# Side-chain changes in a minibinder against an AraC family regulator

The target is an AraC family transcriptional regulator from Prevotellaceae, possibly a single domain of it.

Target sequence: MDLAYTSEELADSEQSSANRDVSAYSRPTSLSAERCEEIGRLLDEWCSEQGYKDSAVNMLSLSYTLHVSKNELTRYFDQCLGSTFRVWLSDIRFNAAKEMMKNFPDYSNDVISAECGFSARTQLYRIFKTKLGCTPTAWREGQM

Starting binder sequence: GAIPPLSEAAIAAYYAAIRAGDPTIRQRFRDLGASDEDIDALLVYGRRGSAKEFLPFFRFVEQQ

This is the structural model for those sequences.
């Protein structure tokens, strides 16, 4: 689902460019490169503060924390990253899990999952299968 | 957004219902027009925070 517009833009249809667009009328509103960079910095800071560890975070709560509207944050993930909030967050948590496994080899997979913000161990197992084609246990054994 | 502006007293009553574990609270937020995703965040903020913290969050939700 594409977003509504926030920049008011409709080119004069009498200009020389053809109206190629049967779609001039509902184009998604684009974020500027500068705004993408600004929101990216806010998310980098949030990650550096380990915000991803909160298993309850969702688009609304993140929007509130960053002081960015929910609509604009949705556009950021779609347009600037070509992804979704959930895929992005899962990737962040996956990387955190790998680092925690290296730094705390005595932690169980259940502890790793909970500490990285996964709401269930099955989410940890799923992301390892998706990203690496193996279980977290197999990956950890390969690191030894 | 979907949630109409409420008085501070009305918001406090929702907060109190969350803290009391009112089993109908999700439906009450749906009746206000909130989506299930937004309700999840409202419940988390109400369970974790004070009334003072809940009010500005609720005001933010009204504006989305």
């Amino acid at each position: 689902m594409d977003l509504a517009y926030t920049s008011e833009e409709l080119a004069d249809s009498e200009q020389s460019s053809a109206n190629r667009d049967v779609s001039a009328y509902s184009r998604p509103t684009s974020l500027s490169a500068e705004r993408c960079e600004e929101i990216g910095r806010l998310l980098d800071e949030w990650c550096s503060e380990q915000g991803y560890k909160d298993s309850a975070v969702n688009m609304l709560s993140l929007s509130y924390t960053l002081h960015v509207s929910k609509n604009e944050l949705t556009r950021y993930f779609d347009q600037c990253l070509g992804s979704t909030f959930r895929v992005w967050l899962s990737d962040i948590r996956f990387n955190a899990a790998k680092e925690m496994m290296k730094n705390f080899p005595d932690y169980s997979n259940d502890v790793i999952s909970a500490e990285c913000g996964f709401s269930a161990r099955t989410q940890l197992y799923r992301i390892f299968k998706t990203k690496l084609g193996c279980t977290p246990t197999a990956w950890r054994e390969g690191q030894m | 957004g979907a949630i109409p502006p409420l008085s501070e007293a009305a918001i406090a009553a929702y907060y109190a219902a969350i803290r009391a574990g009112d089993p109908t609270i999700r439906q009450r937020f749906r009746d206000l027009g909130a989506s299930d995703e937004d309700i999840d965040a409202l419940l988390v903020y109400g369970r974790r925070g004070s009334a003072k913290e809940f009010l500005p969050f609720f005001r933010f939700v009204e504006q989305q």

All structures and binding outcomes described here are computed predictions, not measurements.

## p.Asp40Val

Asp40, in binder helix 3, only grazes target Asn58. Changing it to valine brings a large predicted loss, so the starting sequence remains the working design.

The variant cannot be placed reliably on the target, which so faint a contact does not explain. Valine's branched side chain is a poor fit for helices and may unsettle this one.

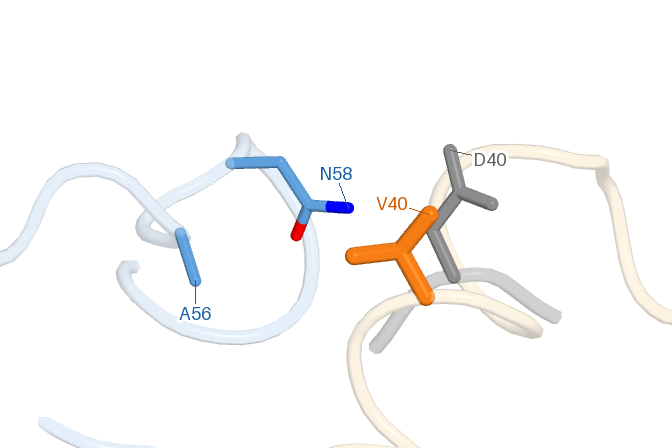
The p.Asp40Val variant is laid onto the earlier pose, with the old side chain gray, the new one orange, and target Ala56 and Asn58 blue. Dashes in these pictures mark polar contacts in a single prediction; only those that persist from model to model count as bonds in the text.

## p.Ala13Glu/p.Lys52Glu

Neither Ala13 in binder helix 1 nor Lys52 in binder helix 4 makes lasting contact with the target. With glutamate at both positions, the variant is superior by the score and becomes the working design.

The glutamates make no lasting contact either, so the interface offers no explanation. The binder's more negative charge may matter, but neither change can be credited individually.

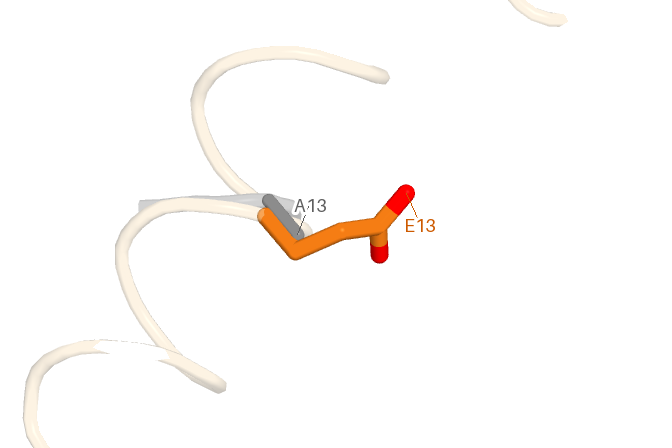
The p.Ala13Glu change is shown, with no target residue near enough to draw.

## p.Arg48Gln

Arg48, in binder helix 3, forms a salt bridge with target Asp54. Glutamine in its place gives a large predicted loss, and the arginine stays.

No dependable binding arrangement emerges. Glutamine can form hydrogen bonds, but it is shorter and uncharged, which suggests that the target aspartate needs arginine's charge, its reach, or both.

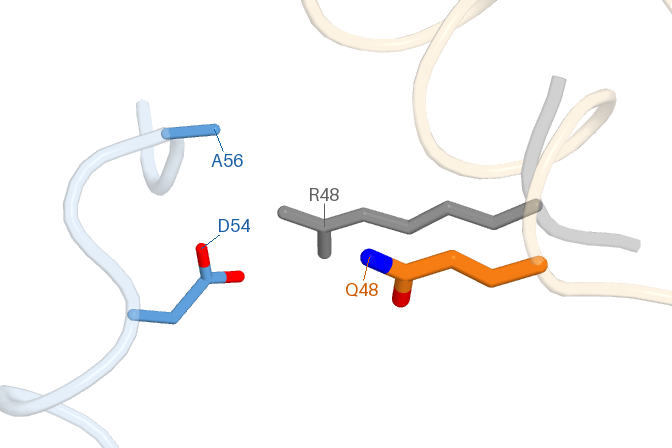
The p.Arg48Gln change appears beside target Asp54 and Ala56.

## p.Glu37Leu/p.Asp40Asn

In the working design, Glu37 of binder helix 3 rests against target Asn58 and makes a backbone hydrogen bond to it. It also hydrogen-bonds to the backbone of target Met59 and forms a salt bridge with target Lys70, while binder Asp40 brushes target Asn58. The variant with leucine and asparagine is far inferior by the score and is set aside.

Its position on the target is uncertain. Leucine cannot supply glutamate's polar side-chain interactions, but binder position 40 has already proved sensitive, so either change could be responsible.

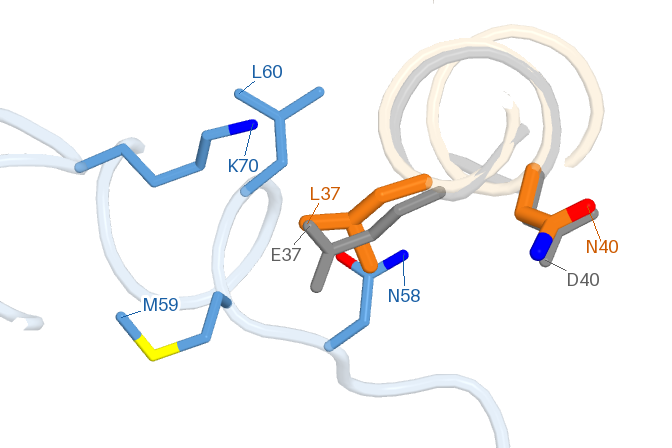
The p.Glu37Leu/p.Asp40Asn variant is overlaid on the earlier pose near target Asn58, Met59, Leu60 and Lys70.

## p.Pro56Glu

Pro56, in binder helix 4, makes glancing contact with target Tyr64. Glutamate here yields a predicted gain and joins the working design.

The new side chain also just skims target Tyr64, while binder Tyr45 picks up a contact with target Ser61. Proline lacks the backbone amide hydrogen that helices use for hydrogen bonding, so replacing it may steady helix 4 and the target-facing residues it carries.

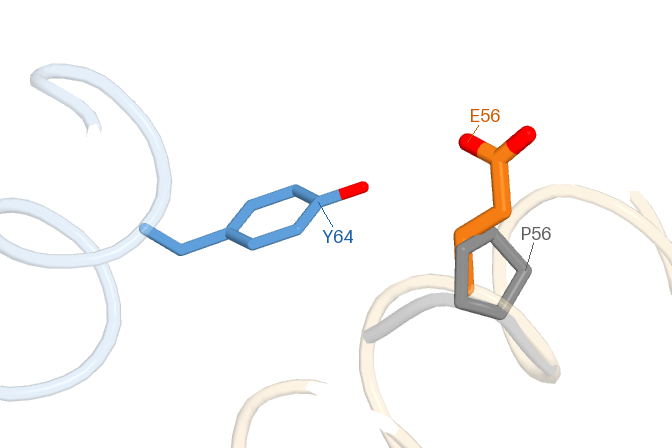
The p.Pro56Glu change is shown with target Tyr64.

## p.Arg48Tyr

Tyrosine replaces binder Arg48, the salt-bridge partner of target Asp54. The predicted loss is large, and the change is dropped.

The prediction settles on no trustworthy complex. Tyrosine is large and has a polar tip, yet it fares as poorly as glutamine. Both are neutral, which points to the missing positive charge as a likely cause.

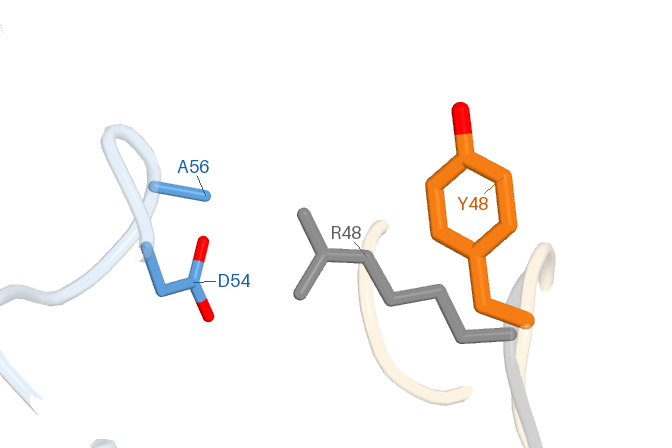
The p.Arg48Tyr variant is superimposed on the earlier pose beside target Asp54 and Ala56.

## p.Glu37Arg

Binder Glu37 now contacts just Asn58 on the target, through packing and a backbone hydrogen bond. Changing it to arginine makes the design far inferior by the score, so glutamate is retained.

There is no reliable placement from which to read new contacts. A long, positive side chain may crowd this spot or be repelled by nearby target Lys70.

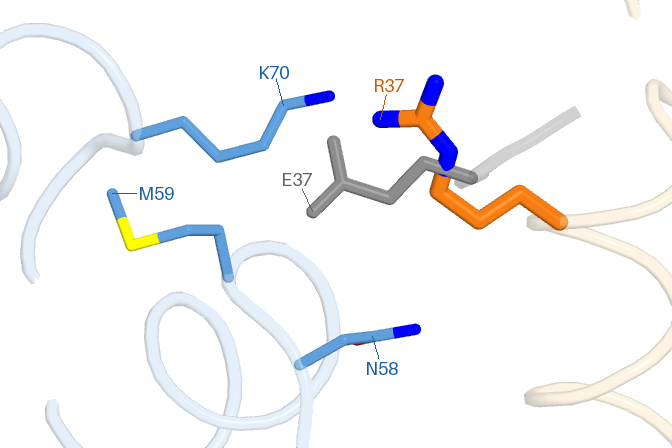
The p.Glu37Arg change is drawn with target Asn58, Met59 and Lys70.

## p.Phe60Ser/p.Val61Trp

In binder helix 4, Phe60 lies across target Leu60, Ser63 and Tyr64, and its neighbour Val61 touches target Leu60. Shrinking the first to serine and enlarging the second to tryptophan produces a large predicted loss. Neither change is kept.

Binder Ser60 reaches only target Tyr64, while binder Trp61 still meets target Leu60. Binder Gln64 gains packing with target Leu60 and a hydrogen bond to target Ser63, and binder Tyr45 loses target Ser61. Extra bulk next door probably cannot replace the broad cover of the phenyl ring, though the tryptophan may also do harm itself.

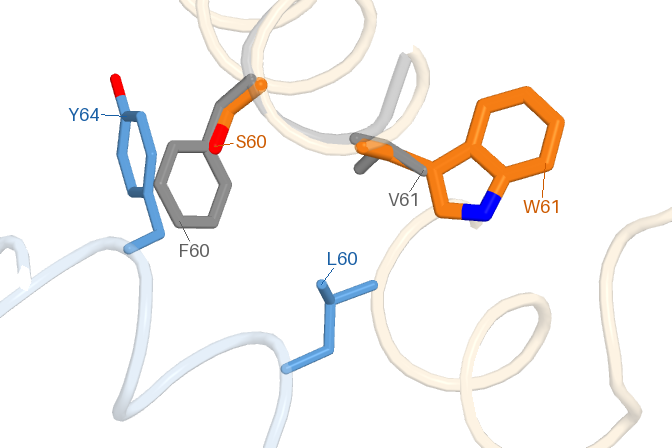
The p.Phe60Ser/p.Val61Trp changes appear with target Leu60 and Tyr64, with the old binder laid onto the new pose.

## p.Phe57Glu

Phe57, in binder helix 4, nestles against target Leu60 and Tyr64. The glutamate variant is far inferior by the score and is discarded.

It finds no convincing seat on the target. Burying a carboxylate against leucine and an aromatic ring would strip away its water without supplying an opposite charge, so this patch probably needs a nonpolar partner.

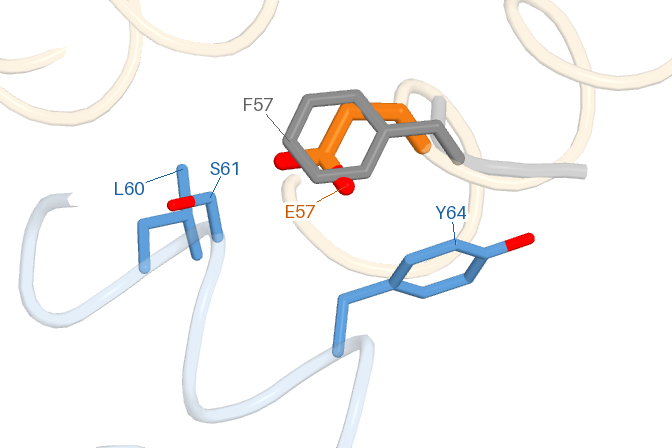
The p.Phe57Glu variant is laid onto the earlier pose by target Leu60, Ser61 and Tyr64.

## p.Glu53Tyr/p.Val61Asn

Glu53, in binder helix 4, scarcely reaches target Tyr64, and binder Val61 sits against target Leu60. Introducing tyrosine and asparagine leads to a large predicted loss, leaving the working design as it is.

The modelled complex is too uncertain to interpret. Asparagine would bring a polar amide to a hydrophobic contact, a plausible cost that cannot be separated from the effect of the new tyrosine.

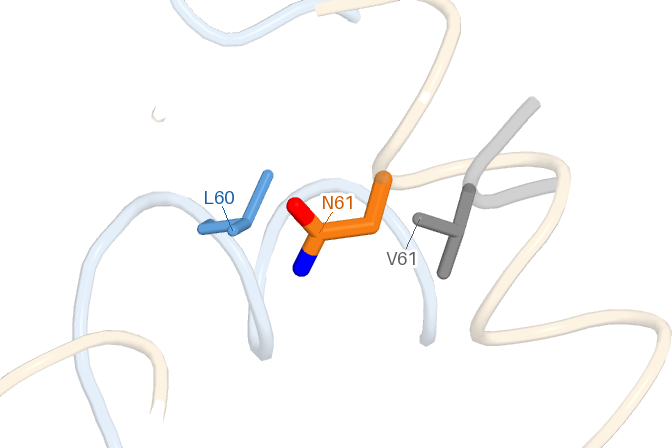
The p.Val61Asn change is shown next to target Leu60.

## p.Glu37Ser

Serine replaces binder Glu37, which leans on target Asn58 and makes a backbone hydrogen bond to it. The variant is about level by the score, and the working design keeps glutamate.

Binder Ser37 preserves the hydrogen bond but not the packing, and binder Tyr45 loses its contact with target Ser61. A negative charge thus seems dispensable here. Taken with the arginine result, this suggests that the position needs a side chain that leaves the backbone interaction undisturbed.

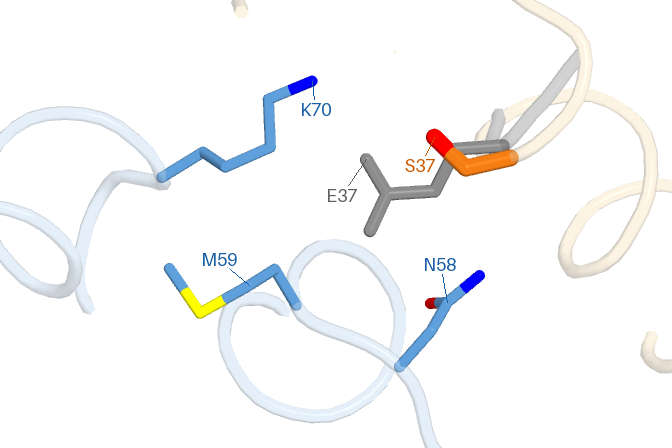
The p.Glu37Ser change appears with target Asn58, Met59 and Lys70.

## p.Ala41Gln/p.Phe60Leu

Ala41, in binder helix 3, touches target Leu60, while binder Phe60 spans target Leu60, Ser63 and Tyr64. A large predicted loss follows when they become glutamine and leucine, and the pair is rejected.

No clear docking arrangement results. Glutamine may be too big for the space alanine occupies, and leucine, though hydrophobic, lacks phenylalanine's flat face. Either could spoil the fit around target Leu60.

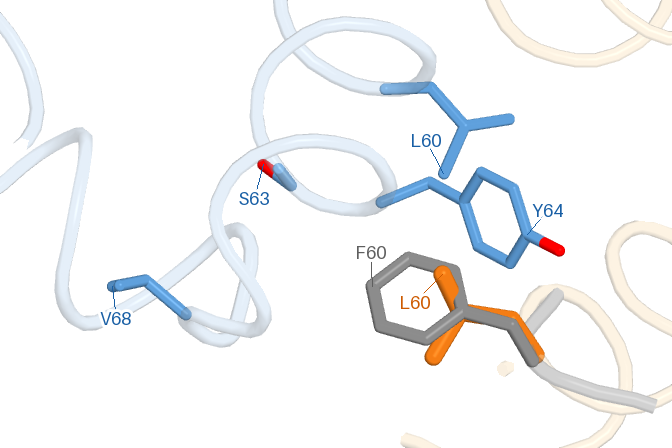
The p.Phe60Leu change is overlaid on the earlier pose with target Leu60, Ser63, Tyr64 and Val68.

## p.Arg48Ile/p.Phe57Met

Binder Arg48 pairs with target Asp54, and binder Phe57 contacts target Leu60 and Tyr64. With isoleucine and methionine in their places, the design is far inferior by the score and is not carried forward.

The binder is modelled in a different pose, with its Ile48 against target Lys129 and its Met57 against target Thr122 and Tyr125. Removing a salt bridge and an aromatic contact together may leave too little to hold it at the original site.

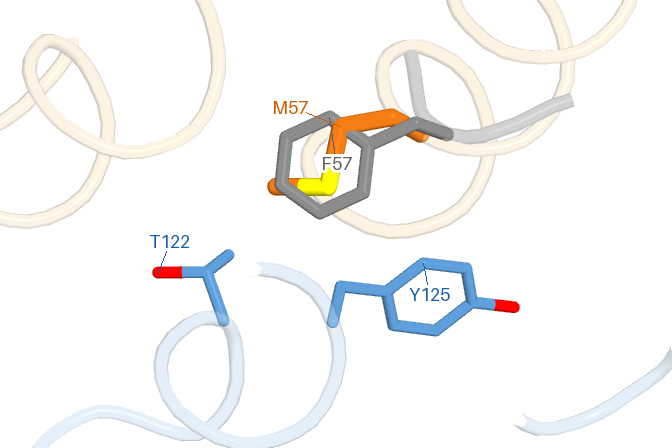
The p.Phe57Met change is drawn with target Thr122 and Tyr125, with the old binder superimposed on the new pose.

## p.Asp38Asn/p.Glu53Leu

Asp38, in binder helix 3, touches target Leu60 and forms a salt bridge with target Lys70, while binder Glu53 grazes target Tyr64. Changing them to asparagine and leucine causes a large predicted loss, so both acids stay.

Binder Asn38 keeps the packing but loses the salt bridge, and binder Leu53 settles against target Tyr64. Binder Glu37 now touches target Leu60 and pairs with target Lys70, and binder Glu56 hydrogen-bonds to target Tyr64. However, binder Ala41 and Val61 both leave target Leu60, and binder Tyr45 leaves target Ser61. The new contacts apparently fail to offset this looser central packing, and neither change can be singled out.

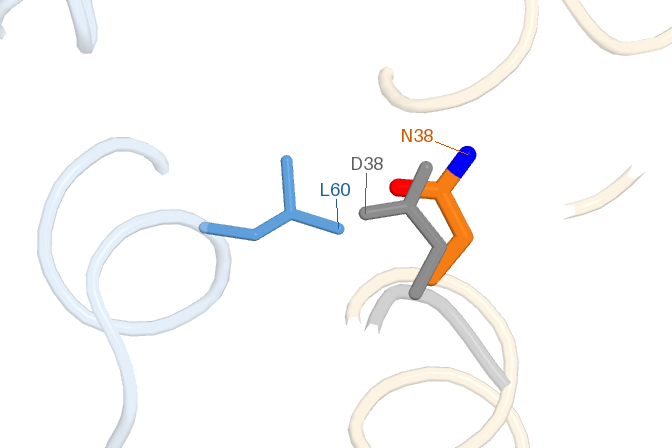
The p.Asp38Asn change is shown by target Leu60, with the old binder laid onto the new pose.

## p.Arg48Lys/p.Phe60Ser

Lysine replaces binder Arg48, the partner of target Asp54, and serine replaces binder Phe60, which covers target Leu60, Ser63 and Tyr64. The variant is far inferior by the score and is dropped.

Its binding mode is unresolved. Lysine preserves the positive charge, and the same serine appeared in an earlier large predicted loss, so the missing ring is a reasonable suspect. Whether lysine alone could stand in for arginine remains open.

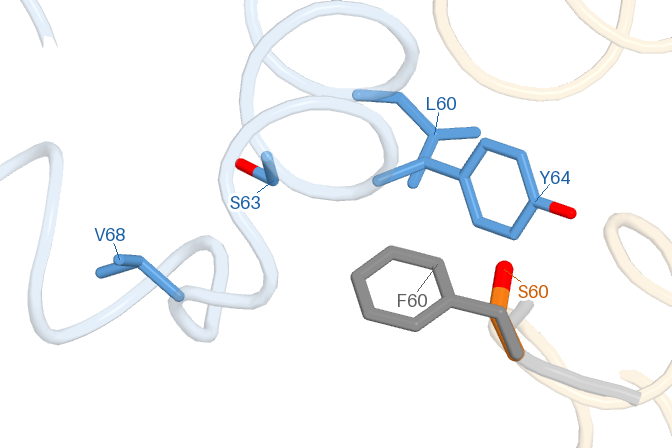
The p.Phe60Ser change is placed on the earlier pose with target Leu60, Ser63, Tyr64 and Val68.

## p.Leu42Ile/p.Tyr45Met

In binder helix 3, Leu42 has no persistent target contact, while Tyr45 lies against target Ser61 and Tyr64. Isoleucine and methionine together bring a predicted gain, and both enter the working design.

Binder Ile42 likewise makes no persistent contact, and binder Met45 keeps only target Tyr64. Flexible methionine may fit that ring more comfortably, or isoleucine may improve the binder's own packing. The contacts do not settle which change helps.

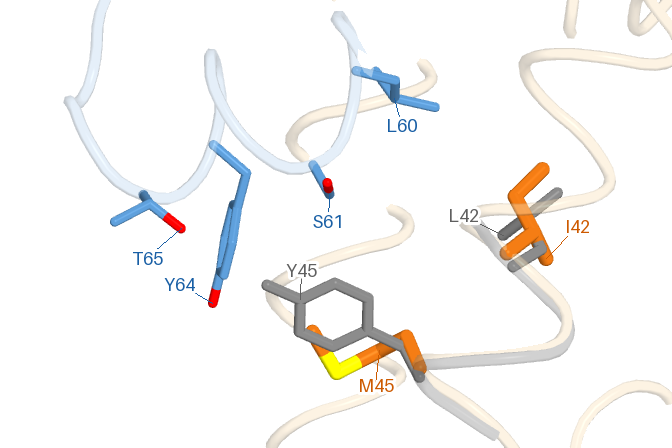
The p.Leu42Ile/p.Tyr45Met changes appear with target Leu60, Ser61, Tyr64 and Thr65.

## p.Asp40Gly/p.Val44Ala

In binder helix 3, Asp40 lightly touches target Asn58 and Val44 rests on target Ala56. Trimming them to glycine and alanine results in a large predicted loss, and the working design stands.

Neither new residue holds a contact with the target. Alanine is probably too short to reach target Ala56, and glycine, like valine earlier, may weaken the helix. Either or both could account for the outcome.

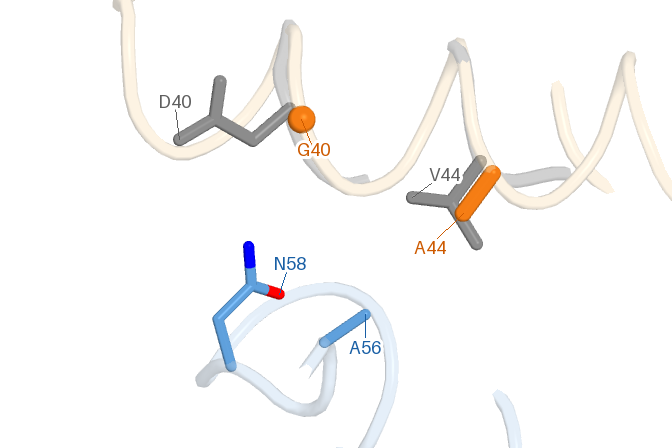
The p.Asp40Gly/p.Val44Ala changes are shown with target Ala56 and Asn58.

## The resulting design

The best design overall carries p.Ala13Glu/p.Leu42Ile/p.Tyr45Met/p.Lys52Glu/p.Pro56Glu. It is far superior to the start by the score, and its interface is predicted with confidence.

Final binder sequence: GAIPPLSEAAIAEYYAAIRAGDPTIRQRFRDLGASDEDIDAILVMGRRGSAEEFLEFFRFVEQQ

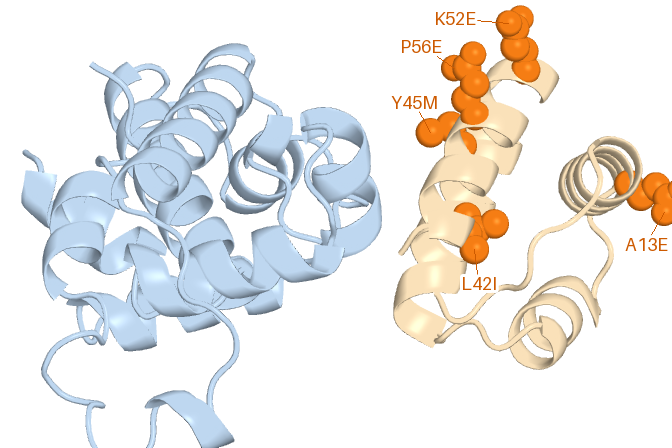
The whole final complex shows the target in pale blue and the binder in pale orange, with side chains that differ from the start as orange spheres.

## What this target wants from a binder

The predictions favor a nonpolar surface on binder helices 3 and 4 that fits around target Leu60 and Tyr64. Binder Phe57 and Phe60 lay aromatic rings against both. The binder's small Ala41 and Val61 add to the cover of target Leu60, its Met45 meets target Tyr64, and its Val44 extends the patch to target Ala56.

Around this patch, they favor complementary charges, with binder Arg48 facing target Asp54 and binder Asp38 facing target Lys70. Binder position 37 makes its backbone hydrogen bond to target Asn58 with either glutamate or serine. Binder Gln64 touches target Ser69 and hydrogen-bonds to the backbone of target Lys70, although no variant tests it. At the binder's margins, the predictions prefer Asp40 and glutamate over proline at 56, and the best design also carries the Glu13 and Glu52 pair and Ile42.

Single changes in the binder argue against glutamine or tyrosine at 48, glutamate at 57, arginine at 37 and valine at 40. Paired changes warn, less specifically, against shrinking binder Phe60 or Val44, enlarging Ala41, making Val61 polar or bulky, and neutralizing Asp38.